The target was a YCII-related domain-containing protein from Acetobacteraceae.

Target sequence: MLPLEAQMGFVLIGHDGEDADAATRREAAREPHLASIHRNAAAGRLVMSGPRLRPDGSTAGSLQVFEVPAQADMETYLEQEPFVAKGVWARVEVLPFRIAPMPWAPQPGRPGGEAGPLFAYAVTARDGIDAEAPQRRQAARPRHLVRIGPEVAAGRLRLGGALLDSPDGSMVGSIIALALPDEDAVREWLAAEPYVTEGVWQDIRIERWRISAQPYPALPGQAA

Starting minibinder: MPKLTRTLPSLRYEGGKILRIKIEIFELPDGMFLVIEFAYDPKTDTVTIKPRLVPPGGSAFSR

Predicted starting complex, target first:
């Protein structure tokens, strides 16, 4: 099959249960889940994946990034996903997402990438909900782009993209992945970020993200 | 007059259901925001509507 259809980006945020049995449920479904993420990575649909971790190292859930032809493909994925089928994820959110085309370092499991997992931080940011929010992002965007280029080149910024209000829509937030040693380093990095200093991002969540080594396809703008 | 400022679509899996979500956000005259979540279940052809008030700078997304 030719990949002539336009691809759409999505991010999936899985939330594990908070009950005492949540970790047992995750372990019981681990092998089928790993087989599923391997298949989806090898097929070119899943471009980054791994558990979201609490500060104590326990698993809060998952974060996954997709490139697929349509939202219906995300519905099909949810219908077939072992962590959904076995109740590991008590709740899942899937959001339209566009990866910035940049010369990204290879993801874990690709040639030139880490042989094992990458321990990073996922920063999930939402723009303001007011009518002026798009103009604030537009005004700050040139400084944002100038800033992130060196961060991608240095390998500190490993993923970056915009949350969208539709698959072809306007930007309403961002998700980035930072390969930094701790949350203090992440907060220092954010303090210098134009989208933070100019008030574009108004709801920011920082989580540890253990990015799994898998046969992922190249990210947009990544050298083949 | 309330003014629509943003629309935020998503899919949500919860309670055994895959729901098609649309969040509409309206700016109110007092500077608050009315955030209305529409959740459509295509298997039962039903819609759930959950309004809430959010201050400036608040989150449109559920926790």
């Amino acid at each position: 099959m030719l990949p002539l259809e336009a691809q759409m980006g999505f991010v999936l945020i899985g939330h594990d249960g908070e009950d005492a049995d949540a970790a047992t449920r995750r372990e019981a479904a681990r092998e089928p889940h790993l087989a599923s993420i391997h298949r989806n990575a090898a097929a070119g649909r899943l471009v980054m994946s791994g558990p979201r971790l609490r500060p104590d190292g326990s698993t809060a859930g998952s974060l996954q990034v997709f490139e697929v032809p349509a939202q219906a493909d995300m519905e099909t994925y949810l219908e077939q996903e072992p962590f959904v089928a076995k109740g590991v994820w008590a709740r899942v959110e899937v959001l339209p997402f566009r990866i910035a085309p940049m010369p990204w370092a290879p993801q874990p499991g690709r040639p030139g990438g880490e042989a094992g997992p990458l321990f990073a931080y996922a920063v999930t940011a939402r723009d303001g909900i007011d009518a002026e929010a798009p103009q604030r992002r537009q005004a700050a965007r040139p400084r944002h782009l100038v800033r992130i280029g060196p961060e991608v080149a240095a390998g500190r910024l490993r993923l970056g993209g915009a949350l969208l209000d539709s698959p072809d829509g306007s930007m309403v937030g961002s998700i980035i992945a930072l390969a930094l040693p701790d949350e203090d380093a992440v907060r220092e990095w954010l303090a210098a970020e134009p989208y933070v200093t100019e008030g574009v991002w108004q709801d920011i969540r920082i989580e540890r993200w253990r990015i799994s080594a898998q046969p992922y396809p190249a990210l947009p703008g990544q050298a083949a | 007059m309330p003014k629509l400022t943003r629309t935020l679509p998503s899919l949500r899996y919860e309670g055994g259901k895959i729901l098609r979500i649309k969040i509409e956000i309206f700016e109110l005259p007092d500077g608050m925001f009315l955030v209305i979540e529409f959740a459509y279940d295509p298997k039962t052809d039903t819609v759930t509507i959950k309004p809430r008030l959010v201050p400036p700078g608040g989150s449109a997304f559920s926790r």

Every structure and binding outcome described here was predicted by computer, not measured.

The first variant changed binder Thr7 to Arg and Leu11 to Gln, both in the first strand. Thr7 had only grazed the target's Asp165, while Leu11 had nestled among its Gln71, Met74, Glu75 and Val94. The resulting complex was predicted to be far looser than the starting one, so the starting design remained the parent. Gln11 kept a backbone hydrogen bond to target Val94 and added a hydrogen bond to Glu75, but no longer packed against Met74 or Val94. Lost hydrophobic contact was the likely cost, though Arg7, still at the periphery, may have contributed.

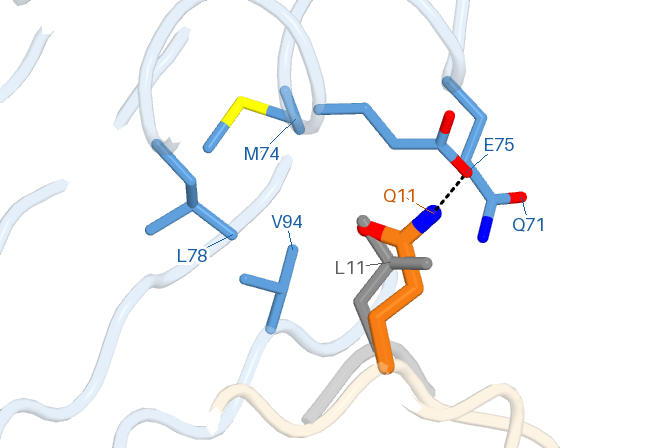
Leu11 to Gln, with the old side chain in gray, the new one in orange, and target Gln71, Met74, Glu75, Leu78 and Val94 in blue. Each close-up shows one of several predicted models, with close polar atoms joined by dashes; the discussion ignores those that don't recur across predictions.

Next came Thr7 to His with Ile18 to Asn. Ile18, in the binder's second strand, had rested against target Leu78 and Glu79. With both mutations applied, predicted binding was greatly reduced, and neither was kept. His7 stayed on the fringe of target Asp165, and Asn18 scarcely reached Leu78. A polar amide probably covered this helical surface less well than isoleucine, although the two mutations were not separated.

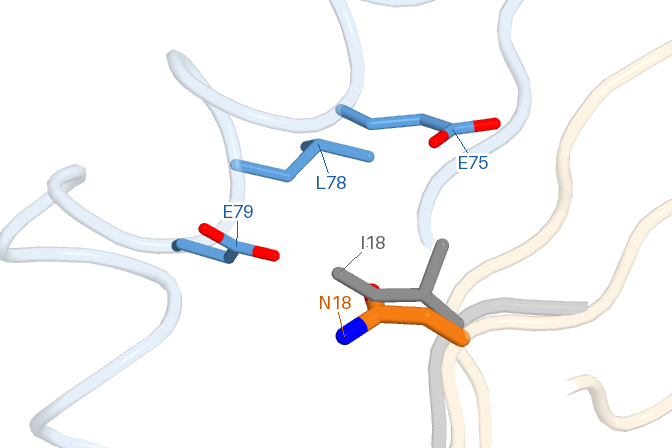
Ile18 to Asn, with target Glu75, Leu78 and Glu79.

Arg20 to Asp reversed the charge of a second-strand binder residue that had formed a salt bridge with target Glu75. On the prediction, I'd call it neutral for binding, and the parent stood. Asp20 put a negative charge near Glu75, and binder Leu11 and Ile18 each lost some packing. The contacts did not explain this tolerance, though salt bridges often contribute little when water competes for the charges.

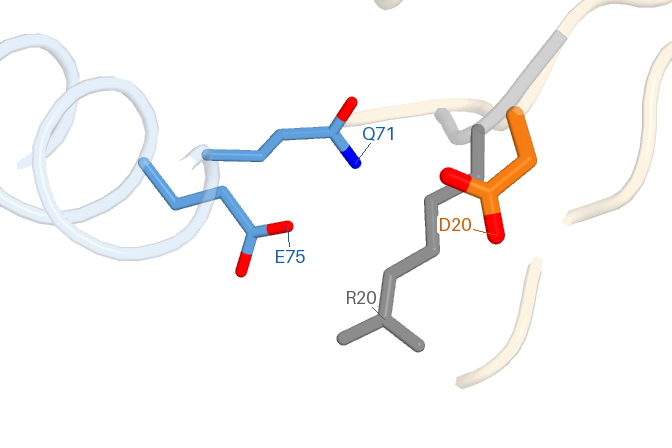
Arg20 to Asp, with target Gln71 and Glu75.

Farther along that strand, Ile25 to Lys replaced a side chain that had leaned on target Ile129. The computed verdict was a large loss of affinity, and the variant was dropped. Lys25 hydrogen-bonded to the backbone of Ile129 instead of packing against it, and binder Ser59 lost its hydrogen bond to target Asp203. A polar link was apparently a poor substitute for two hydrophobic side chains shielding each other from water.

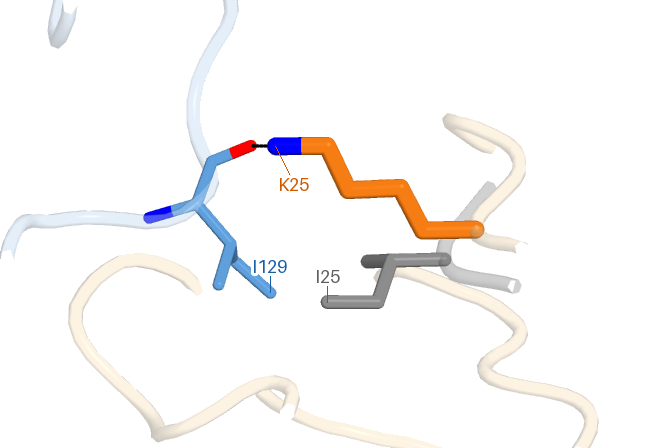
Ile25 to Lys, beside target Ile129.

Arg6 to Asn and Glu14 to Lys came together in the binder's first strand. Arg6 had hydrogen-bonded to the backbone of target Gly128 and lain against Val172, while Glu14 had touched target Arg91. With these mutations, the binder's modelled hold loosened, and the parent stayed. Both new side chains made only glancing contacts. Asparagine may have been too short, or lysine may have been repelled by Arg91.

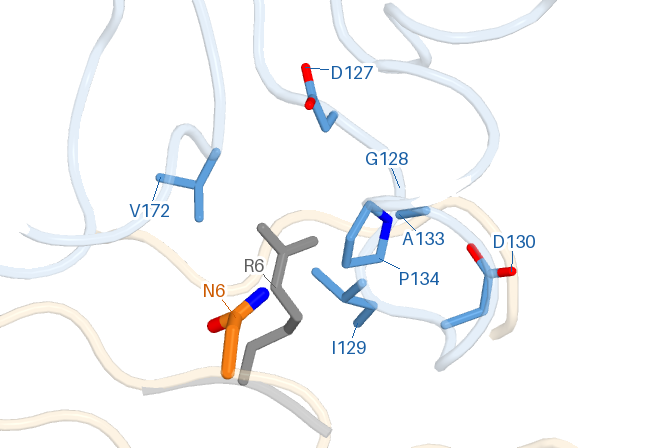
Arg6 to Asn, with target residues including Gly128, Ile129 and Val172.

Arg63 to Met altered the binder's C-terminal residue, whose backbone had hydrogen-bonded to target Arg91. The complex was predicted to be tighter, and this variant became the parent. Met63 itself made no lasting contact, but binder Lys3 now met target Ala131, and binder Pro9 met target Pro96. The benefit seemed indirect: removing a positive charge near Arg91 may have let the binder settle differently.

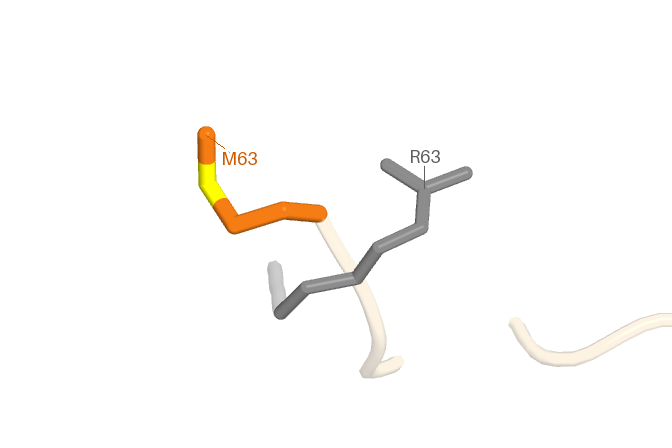
Arg63 to Met, with the old binder laid onto the new pose and no target residue near enough to draw.

The next variant combined Thr5 to Glu with Phe61 to Asn. Thr5, in the binder's first strand, had hydrogen-bonded to the backbone of target Ile129 and touched Asp130 and Ala131. Phe61, in the binder's tail, had lain against target Arg126 and Ile129. With the pair applied, predicted binding was about maintained, leaving the parent in place. Glu5 fell out of steady contact, while Asn61 hydrogen-bonded to target Arg126 and Asp127, and binder Thr7 paired backbones with target Asp165. Gains and losses may have cancelled.

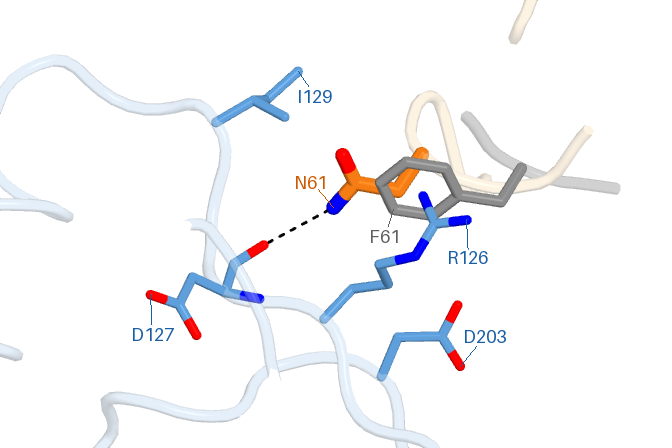
Phe61 to Asn, with target Arg126, Asp127, Ile129 and Asp203.

Phe61 to Tyr added a hydroxyl to the binder ring lying against target Arg126 and Ile129. Going by the model, I'd call this neutral, and it was not carried forward. Tyr61 kept that packing and hydrogen-bonded to the backbone of target Asp127, perhaps merely replacing a bond to water.

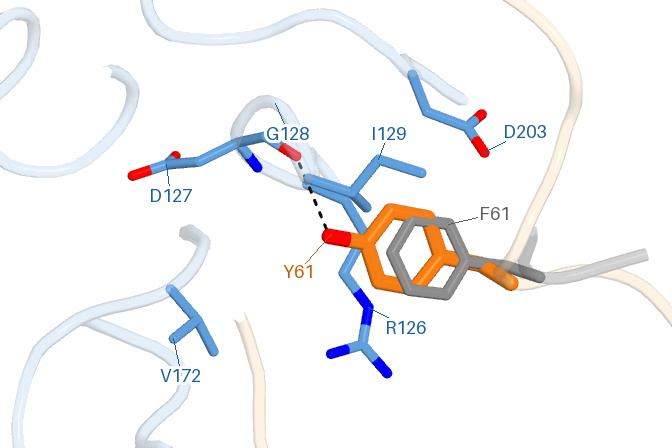
Phe61 to Tyr, with target residues including Arg126, Asp127 and Ile129.

Glu27 to Asp shortened a second-strand binder side chain that had only brushed target Asp130 and Ala131. The prediction marked it as affinity-reducing, and it was discarded. Asp27 had no stable partner, binder Lys3 and Thr5 lost their packing against target Ala131, and Thr5 lost its hydrogen bond to Ile129. Those losses may have outweighed new contacts from binder Ser10 to target Gln71 and Pro96.

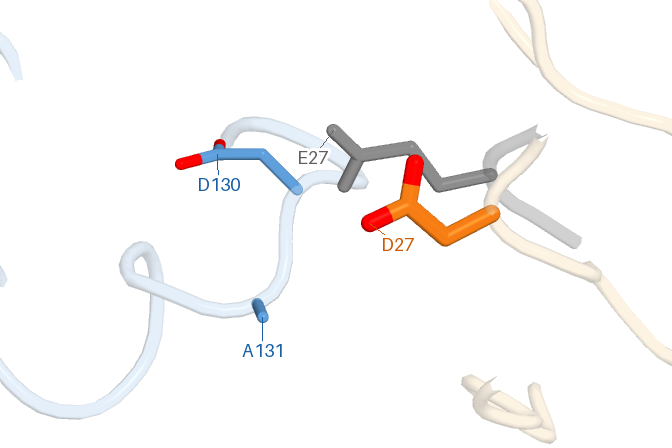
Glu27 to Asp, with target Asp130 and Ala131.

Back in the binder's first strand, Pro9 to His was paired with Arg12 to Tyr. Pro9 had sat against target Pro96 and Asp165, and Arg12 had skimmed target Val92. With these mutations, the binder's predicted hold tightened, and the variant became the parent. His9 formed backbone hydrogen bonding with target Asp165 and touched Ser166, while Tyr12 lay against target Arg91 and Glu93. Binder Leu8 also reached Asp165. Either mutation could have helped: replacing proline frees a backbone NH for bonding, and tyrosine offers a broad face to long charged side chains.

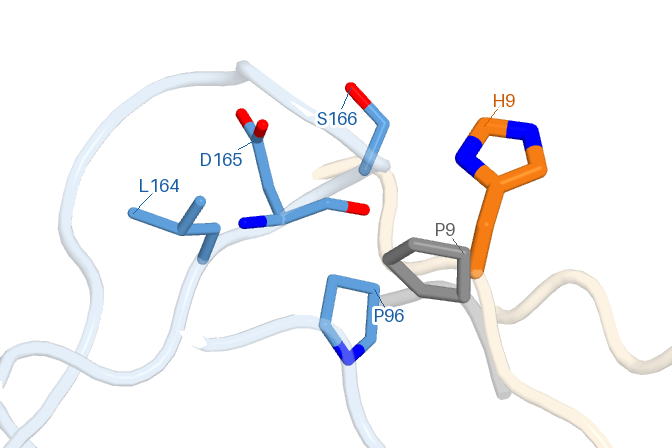
Pro9 to His, with target Pro96, Leu164, Asp165 and Ser166.

Phe61 to Tyr was then tried on this parent, where the binder's ring rested on target Arg126. The modelled complex was about as tight as before, so phenylalanine stayed. Tyr61 made the same contact, and binder His9 lost a hydrogen bond to the backbone of target Asp165. The hydroxyl again seemed to offer little.

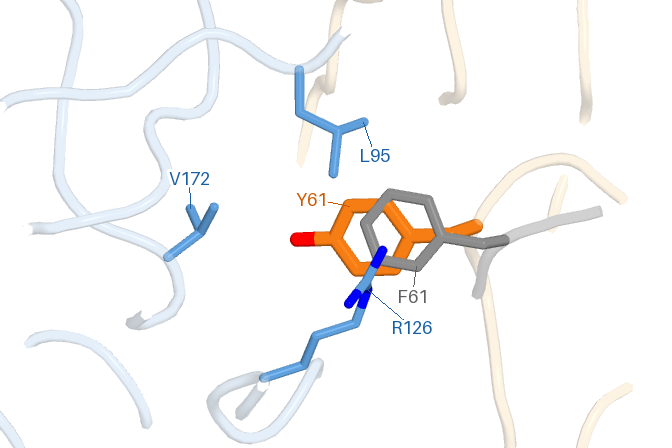
Phe61 to Tyr, with target Leu95, Arg126 and Val172.

Another variant carried Thr5 to Phe and Leu11 to Asn. Binder Thr5 had engaged the target loop from Ile129 to Ala131, and Leu11 still sat among target Gln71, Met74, Glu75 and Val94. With both applied, binding was expected to be much weaker, and they were dropped. Phe5 lay along the loop without threonine's hydrogen bond. Asn11 hydrogen-bonded to target Gln71 and Glu75 but lost Met74. The echo of Gln11 suggested that this site prefers a hydrophobic side chain, though Leu11 was never mutated alone.

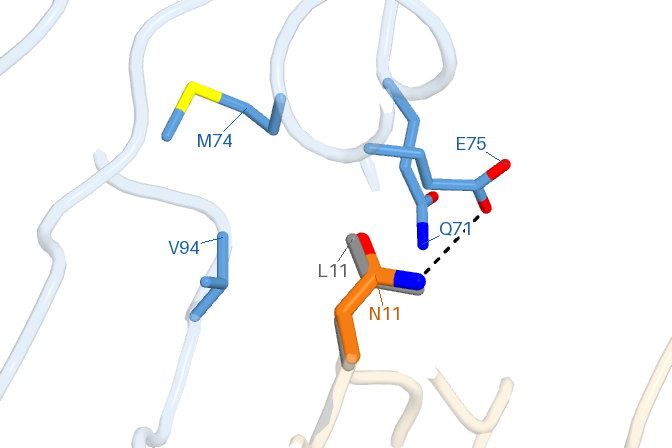
Leu11 to Asn, with target Gln71, Met74, Glu75 and Val94.

Ser59 to Lys lengthened a residue in the binder's tail that by now hardly reached target Asp203. I'd call it neutral for predicted binding, and the parent was retained. Lys59 formed a salt bridge with Asp203, and binder Glu27 hydrogen-bonded to the backbone of target Ala131. Restraining a flexible lysine and stripping away its water may have offset the attraction.

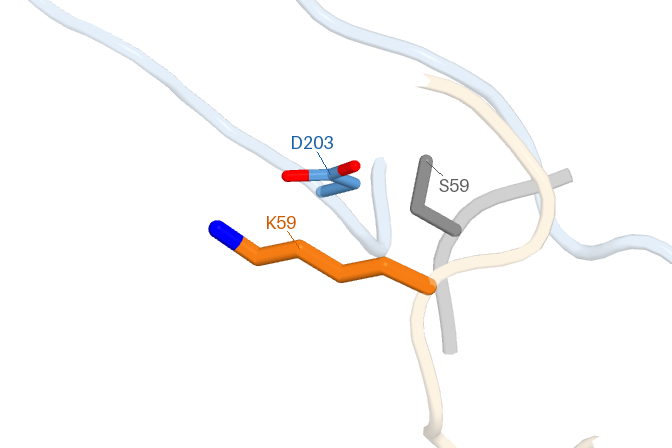
Ser59 to Lys, beside target Asp203.

Tyr13 to Leu came with Phe61 to Ser. Tyr13, in the binder's first strand, had touched target Val84 and Val92 and paired backbones with the latter, while Phe61 had rested on target Arg126. The binder's computed hold was essentially unchanged, and neither mutation was adopted. Leu13 preserved tyrosine's contacts and added target Leu78, and Ser61 still touched Arg126. Neither position appeared to need an aromatic ring.

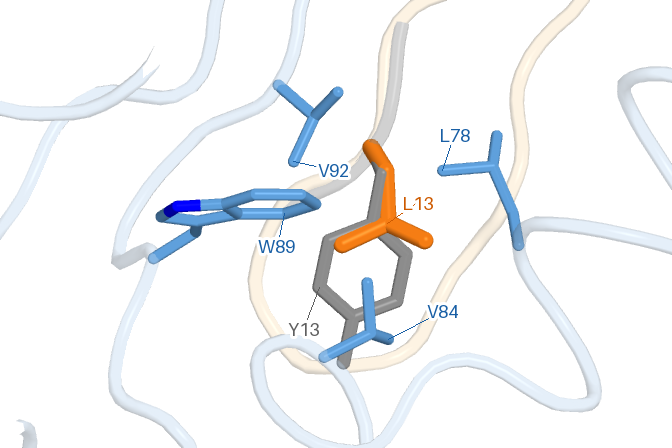
Tyr13 to Leu, with target Leu78, Val84, Trp89 and Val92.

Ile18 to Tyr enlarged the binder side chain facing target Leu78 and Glu79. The prediction classed it as affinity-neutral, so isoleucine stayed. Tyr18 kept those partners and reached target Val84, while binder His9 lost a hydrogen bond to target Asp165. Unlike asparagine, tyrosine probably supplied enough nonpolar surface to cover the patch.

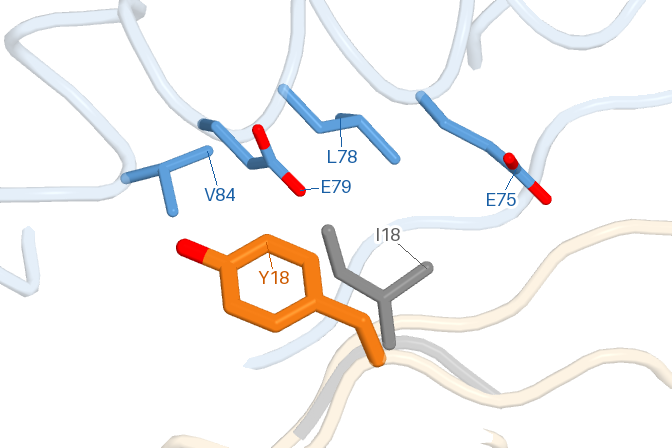
Ile18 to Tyr, with target Glu75, Leu78, Glu79 and Val84.

The best design overall carried Pro9 to His, Arg12 to Tyr and Arg63 to Met. It was predicted to bind far better than the starting design, with a confidently modelled interface.

Final minibinder: MPKLTRTLHSLYYEGGKILRIKIEIFELPDGMFLVIEFAYDPKTDTVTIKPRLVPPGGSAFSM

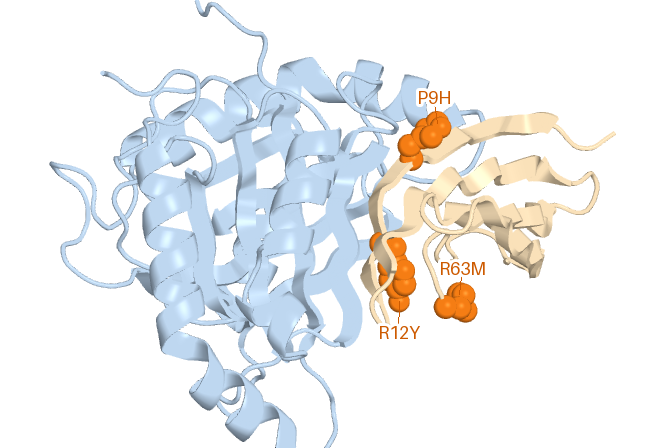
The whole final complex, with the target in pale blue, the binder in pale orange, and side chains that differ from the start as orange spheres.

For this target, the predictions favored a binder whose first strand paired backbones with target Val92, Val94 and Asp165, supported by hydrophobic side chains. These included Leu11 against target Met74 and Val94, tyrosine or leucine at binder position 13 against target Val84 and Val92, isoleucine or tyrosine at position 18 against target Leu78, and Ile25 against target Ile129. The models also preferred His9 and Tyr12 as a pair, and methionine over arginine at the binder's end.

The clearest thing to avoid was a polar replacement at binder position 11, 18 or 25. Each accompanied a large predicted loss, even when it added hydrogen bonds, though only the one at position 25 was tested alone. The predictions also favored keeping binder Glu27 and the combination of Arg6 and Glu14. Position 61 accepted varied side chains, and salt bridges from positions 20 and 59 made little computed difference.